Side-chain choices in a minibinder against a Gallibacterium anatis alpha/beta hydrolase fold

The starting design is a 74-residue minibinder that lays its second strand alongside a strand of its target, an alpha/beta hydrolase fold sequence from Gallibacterium anatis, possibly one domain of a larger protein. All structures and binding outcomes here are computed, and none has been measured.

Target: MAQAVEFVRKNAKMLQVDPNNYSVWGASAGARMAAYIGSYGTQAFGTTQNSKPNSVIMLYTGHNDYNRQGEPATFVAIGEQDGIASPNVMKRRLEKLNEMGVPTEFHLYKNLGHGFALGTGTTAEGWEKQAVKFWQQQR

Starting design: RKFYLAATAVKDEDGKLLFFIVVVDPDFDSEEEARRFLNDLATRVGRAAGLSPDEAKESVAKISAELEEAVASQ

The predicted pose of the binder on its target:
Amino acid sequence: MAQAVEFVRKNAKMLQVDPNNYSVWGASAGARMAAYIGSYGTQAFGTTQNSKPNSVIMLYTGHNDYNRQGEPATFVAIGEQDGIASPNVMKRRLEKLNEMGVPTEFHLYKNLGHGFALGTGTTAEGWEKQAVKFWQQQR
Amino acid sequence: RKFYLAATAVKDEDGKLLFFIVVVDPDFDSEEEARRFLNDLATRVGRAAGLSPDEAKESVAKISAELEEAVASQ
């Protein structure tokens, strides 16, 4: 949520975080919210201040919208057997981002459907560690 | 529509804390289950980024509590 992002940035000194380097992560419909903030910045969603994340992490979603003027580095994790969100939609989106010179990672997990959460005990186990490495590379 | 969020910090190679925010939709069976998932994820992300288990839990609790307090004060 854009308001939450700008609250943390405004209070960055008290919270002891860097206000200029953040990531927005989301799952399902939350991943679409994260991607919209990445595409258009927080101010497009009603904040007084404006910023964009350094990276966006998107779990098991279908989102084809993107900003041709620029996108943050984008990581996608999605199950091969997802019956709600299309892996192909996400693959096509990341291909367009790659054409723009934007770093991306696409993680497609075998034998896995929608809503794998932490992915413990599944083919997706450890996805969050890969996402953190991706984010840290975008500094 | 009610979305759930959590936030925490991670360290970069210079020791500076970076933050992230996680947003999920209400597909969980209960609000408690959604918050448990978010807190567990945020803690795992903090540990993956170099925080100890205790540091990760404290960062999630501190930052998420400040966010909830700020939202409630609107």

Binder residues F19, I21 and V23 make backbone hydrogen bonds to target S23, W25 and A27. Side chains alternate along this strand: F19 and I21 meet the target helix bearing A4, V5 and V8, while F20 and V22 face target W25. The binder's first helix lies against target L118, E128 and V132, and its second covers target F7. Each candidate is made from, and compared with, the best design so far, called the working design.

1. F19I changes a ring packed against target V8, R9, V17 and Y22, and K62F a second-helix lysine grazing target M14, L15 and Q16. Predicted affinity is about level, so neither is kept. The binder shifts, I19 meets target W25 and W135, and F62 finds no lasting partner. Binder L17 loses its backbone bond to target D18.

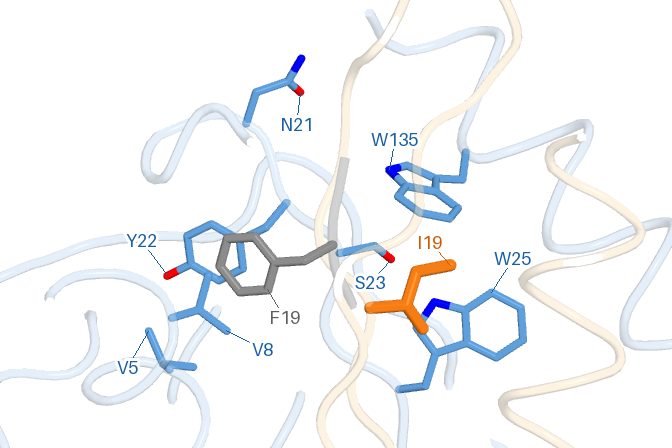
F19I, with the old side chain gray, the new one orange, and target residues including V8, Y22, W25 and W135 blue. Throughout, dashed lines are the polar contacts of just the one model drawn; the text goes by what most predictions agree on, which may be fewer bonds.

2. F20L removes the ring lying on target S23, W25 and W135. It makes modelled binding essentially no different, and F20 stays. Leucine touches the same residues, suggesting that aromaticity is dispensable here.

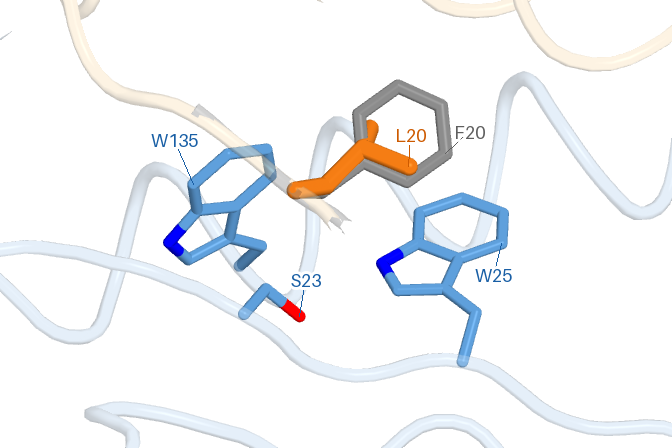
F20L with target S23, W25 and W135.

3. L18R replaces a second-strand leucine touching target D18, N21, W135 and R139, while A56V alters a second-helix position without steady contact. Following these mutations, predicted binding is little changed, and both are dropped. R18 hydrogen-bonds to the backbone of target W135 and Q138, perhaps offset by binder D12 losing its salt bridge to target R139.

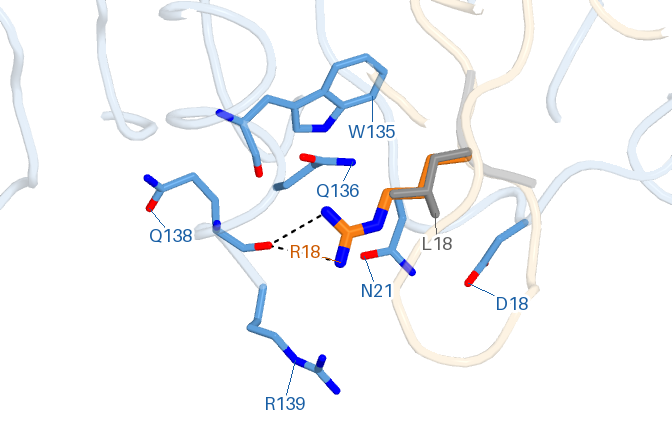
L18R with target N21, W135, Q138 and R139.

4. K11L changes a first-strand lysine brushing target Q136, and K62R the lysine near target L15. The candidate shows parity in computed affinity and is set aside. The L11 backbone hydrogen-bonds to target Q136, and R62 to the backbone of target L15, with no evident net benefit.

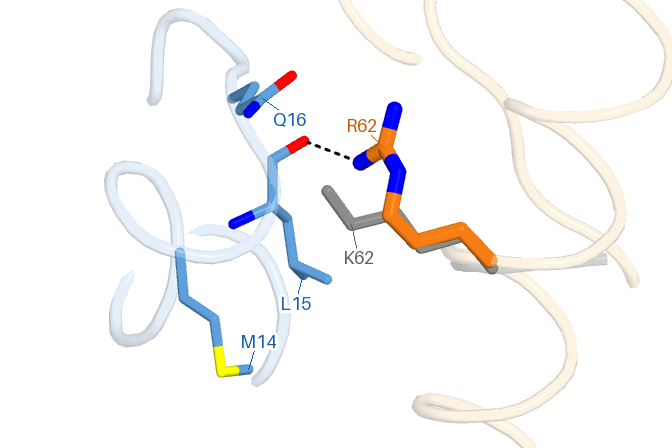
K62R with target M14, L15 and Q16.

5. L18R, beside target W135, now accompanies R44N, which removes a first-helix arginine resting on target L118 and salt-bridged to target E128. The pair leaves expected binding about the same and is not retained. N44 hydrogen-bonds to target E128, possibly standing in for the bridge. R18 again reaches the target backbone, but sits near the like charge of target R139.

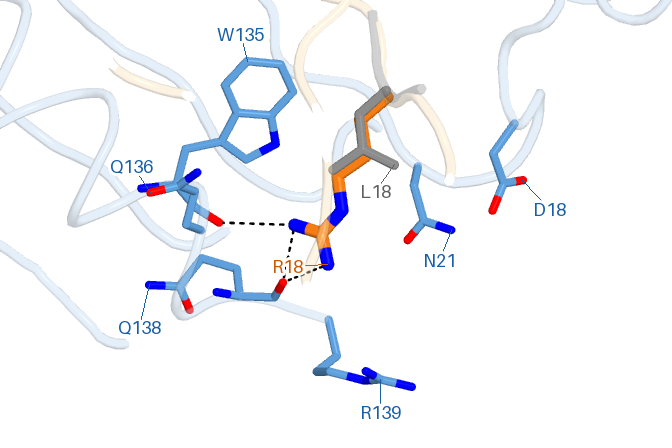
L18R beside target D18, W135, Q138 and R139.

6. L18A and F20Y alter two strand residues that share target W135. The modelled complex binds much as before, so the working design stands. A18 still touches target N21 and W135, and Y20 keeps the phenylalanine's partners. Position 18 seems to need little bulk.

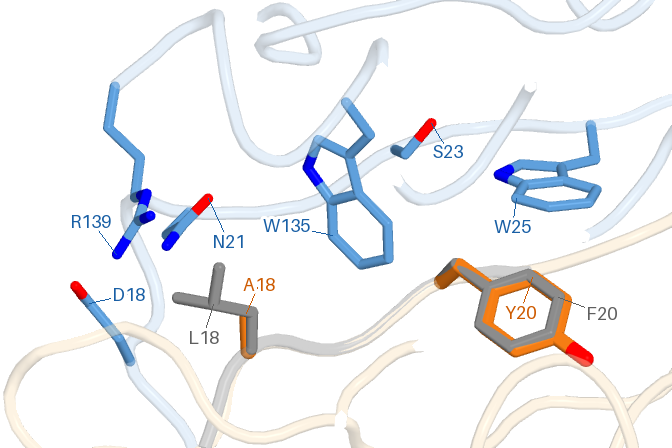
L18A and F20Y with target N21, S23, W25 and W135.

7. K62R alone replaces the lysine skimming target M14, L15 and Q16. Predicted affinity rises, and this becomes the working design. Arginine hydrogen-bonds to the backbone of target L15, a plausible benefit of its longer reach, although binder D12 and D25 lose polar contacts. That bond also forms in candidate 4, where K11L may cancel the benefit.

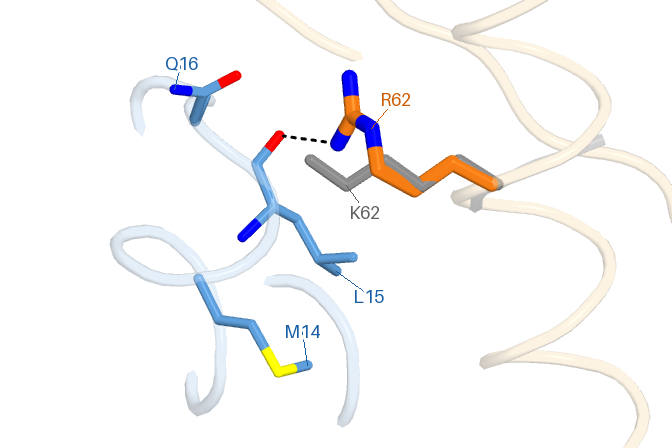
K62R beside target M14, L15 and Q16.

8. L18R changes the leucine now on target D18, N21 and W135, and A49F a first-helix alanine just reaching target V132 and Q136. They make computed binding scarcely different, and neither is kept. R18 repeats its backbone bonds and F49 covers target V132, W135 and Q136. Binder V10 and K11 lose their contacts on that patch, so the gains may be merely a trade.

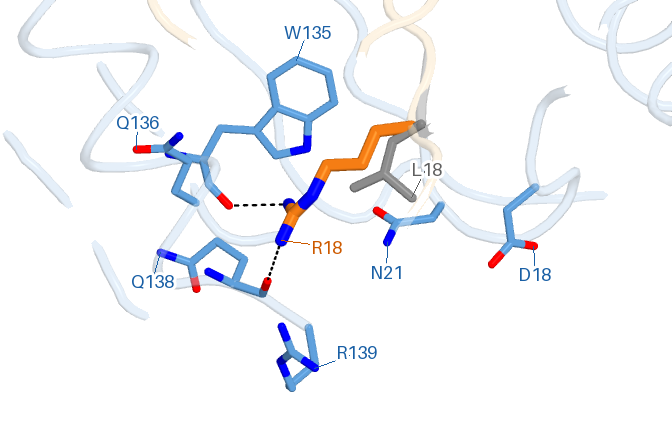
L18R with target N21, W135, Q136 and Q138.

9. A49G removes the methyl group near target V132 and Q136. Following it, the complex shows improved predicted binding, and G49 is carried forward. The glycine backbone hydrogen-bonds to target Q136, and binder A48 gains contact with target K129. Losing the side chain may let the helix settle closer.

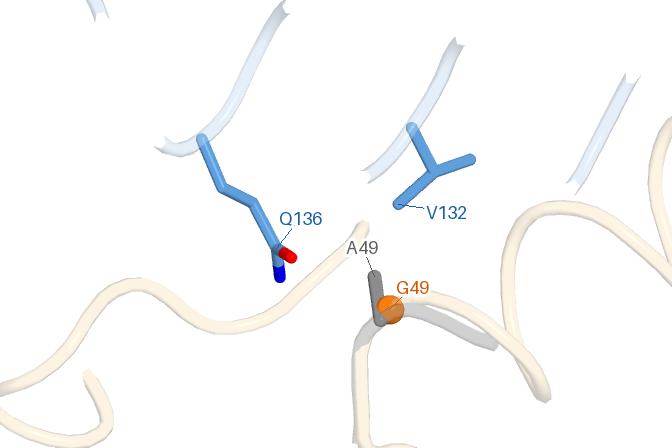
A49G with target V132 and Q136.

10. F20H puts histidine in place of the ring on target S23, W25 and W135. Predicted affinity falls, so F20 remains. The partners are unchanged, but since leucine and tyrosine are tolerated in earlier candidates, the more polar imidazole probably suits these tryptophans less well.

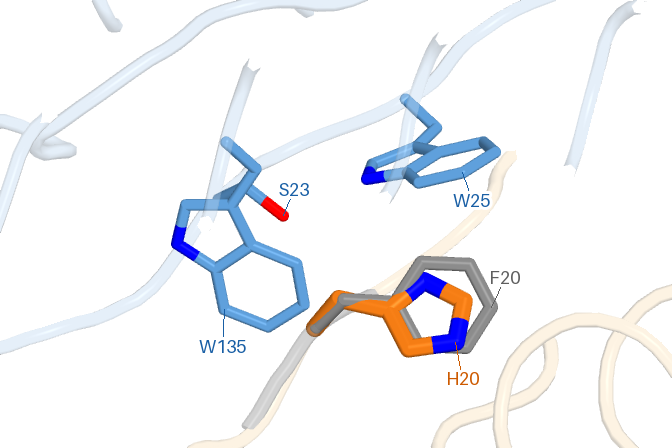
F20H with target S23, W25 and W135.

11. V24I enlarges a second-strand residue touching target A27. It makes little difference to modelled binding and is not adopted. Isoleucine still touches only that alanine, so the extra carbon apparently finds nothing new.

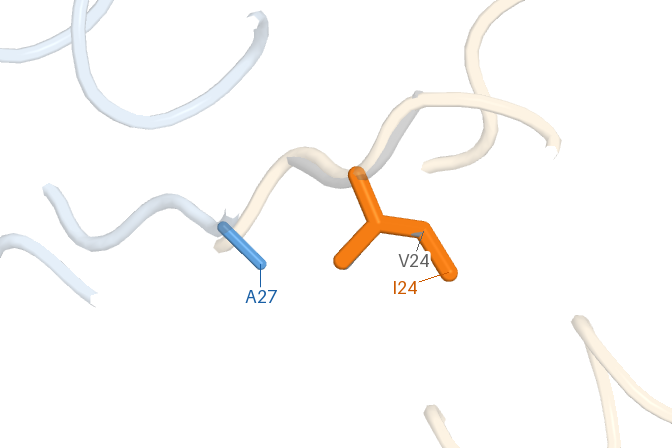
V24I with target A27.

12. E66G removes a second-helix glutamate now lying against target M14 and L15. Afterwards, expected binding is about unchanged, and the working design stands. G66 only grazes target F7, while binder R62 picks up target Q16. The glutamate seems to contribute little.

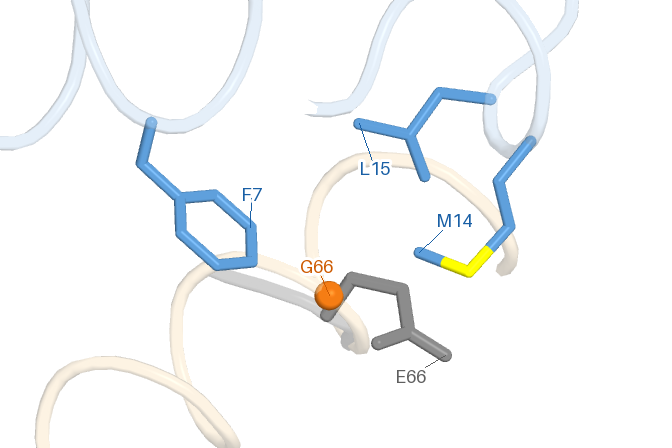
E66G with target F7, M14 and L15.

13. A70M lengthens a second-helix residue resting on target F7. Computed affinity holds roughly level, and A70 stays. Methionine reaches target A4 as well, a reminder that added contact need not bring a gain.

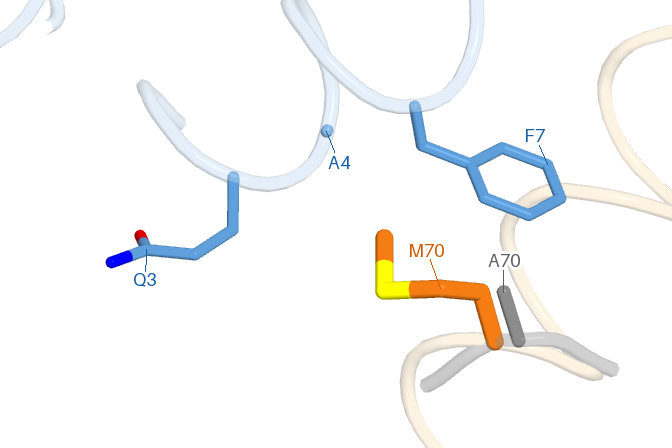
A70M with target Q3, A4 and F7.

14. V23F enlarges a strand valine now touching target M1, and E66A trims the glutamate on target M14 and L15. Together they make predicted binding stronger, and both enter the working design. F23 keeps the backbone pairing and adds target V24, while A66 lightly meets target F7 and L15. This comparison alone cannot divide the credit.

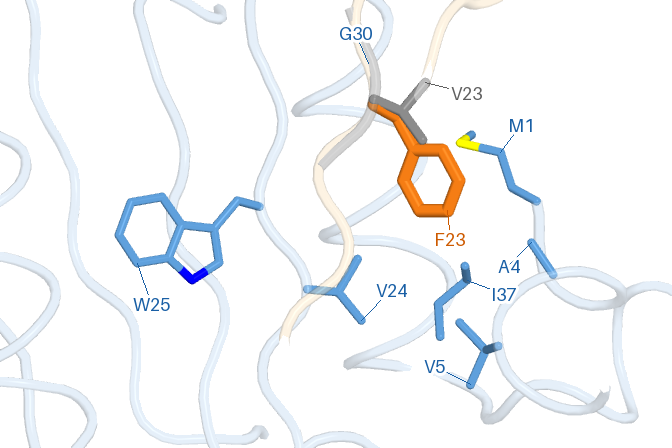
V23F with target M1, V24, W25 and I37.

15. F23V takes the ring away from target M1 and V24, leaving A66 in place. Following this reversal, the complex shows impaired modelled binding, so F23 is retained. Valine preserves the backbone bonds but misses target V24. This isolates a contribution from the phenylalanine, probably through fuller hydrophobic packing.

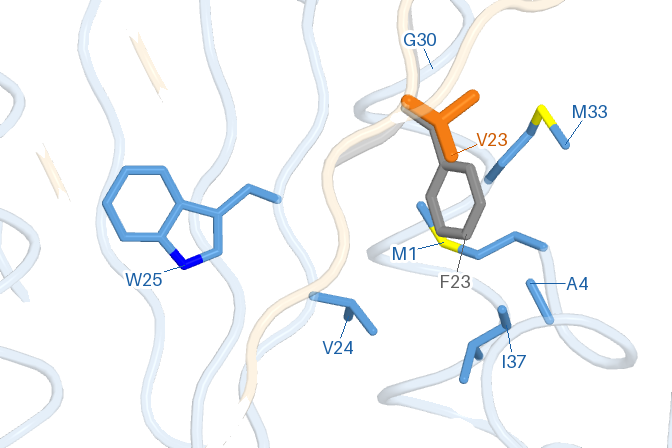
F23V with target M1, V24, G30 and M33.

16. P26D changes a loop proline with no stable target contact, and L67V shortens a second-helix leucine on target A4, F7 and V8. The candidate gains predicted affinity, and both are kept. D26 has no steady partner, and V67 gives up target V8. Binder R1, A66 and V71 now pack against target A29, F7 and A4 respectively, though G49 loses its hydrogen bond. A small reseating may explain the gain, but neither mutation is tested alone.

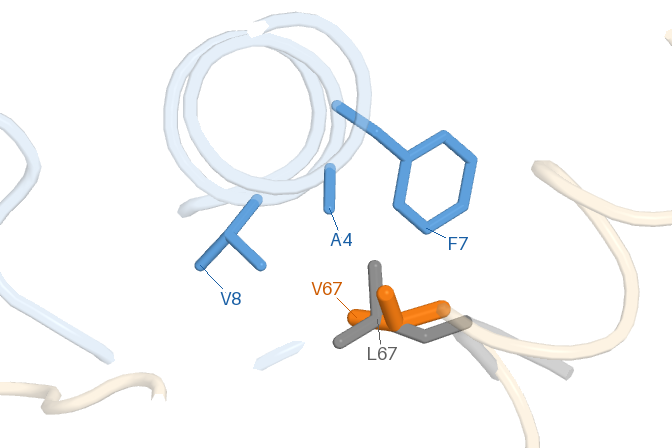
L67V with target A4, F7 and V8.

17. F19I, now by itself, replaces the ring among target V8, R9, V17 and Y22. It makes computed binding far weaker and is rejected. I19 moves to target W25 and W135 and loses the backbone bond to target S23, suggesting disturbed strand pairing. The contacts do not explain why a similar move is tolerated in candidate 1, which has a different background and includes K62F.

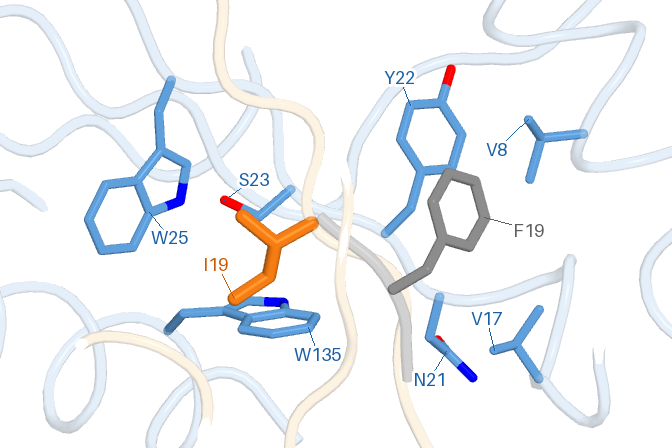
F19I with target V8, V17, Y22, W25 and W135.

18. F19I removes the same ring, while I21A trims its strand neighbour on target A4 and V5. With both, predicted binding is greatly impaired, and neither is kept. This time their backbone bonds survive and I19 stays on target V8, V17 and Y22, but packing against target R9, A4 and V5 is lost at these positions. Strand pairing apparently needs the support of bulky side chains.

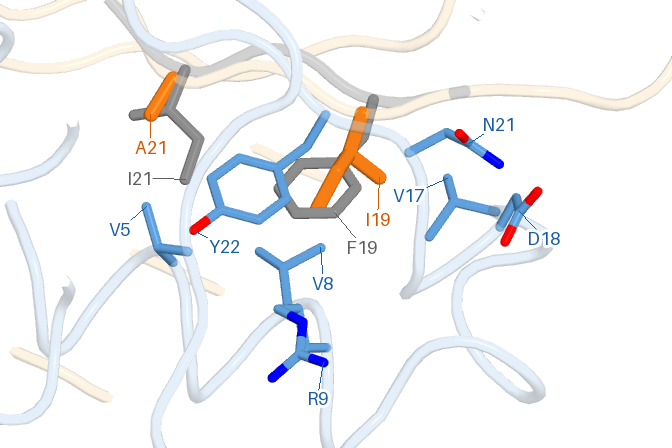
F19I and I21A with target V5, V8, R9, V17 and Y22.

19. L17K changes a second-strand leucine lying on target Q16 and V17. Expected affinity is near parity, and L17 stays. Lysine loses that packing but keeps the backbone bond to target D18, so the main chain may matter more here.

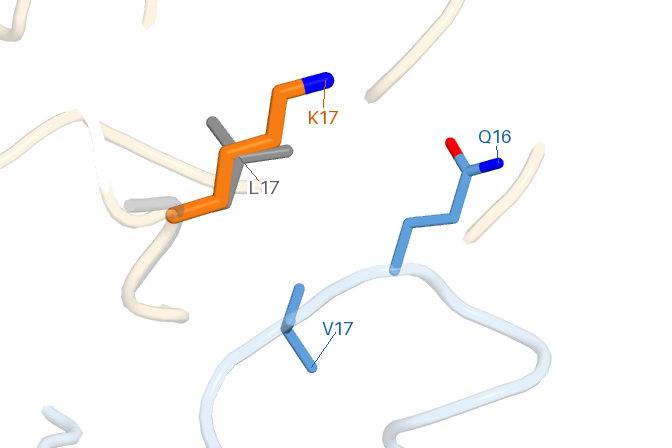
L17K with target Q16 and V17.

The best design overall is candidate 16, carrying V23F, P26D, A49G, K62R, E66A and L67V. Its predicted binding is far better than that of the start, and its interface is modelled with confidence.

Final design: RKFYLAATAVKDEDGKLLFFIVFVDDDFDSEEEARRFLNDLATRVGRAGGLSPDEAKESVARISAAVEEAVASQ

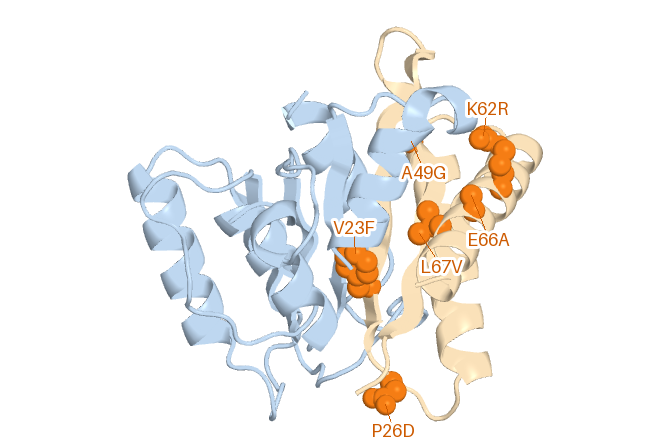
The final complex, with the target pale blue, the binder pale orange and side chains that differ from the start as orange spheres.

For this target, the predictions favor a binder strand paired with target S23 to A27 and hydrophobic on both faces. On one face they prefer phenylalanine at 19 against target V8 and Y22, and phenylalanine at 23 reaching target V24, with I21 packed between them. On the other, position 20 needs a largely nonpolar side chain against target W25 and W135. In the binder's helices, they favor glycine at 49, arginine at 62 for the backbone of target L15, and compact nonpolar residues over target A4 and F7, although A66 and V67 appear in gains only alongside other mutations.

The predictions argue against histidine at 20, valine at 23, and shrinking F19 in the final design, alone or with I21. Extra bulk at binder positions 24, 49 or 70 and positive charge at 17 or 18 bring no computed advantage in the candidates tried.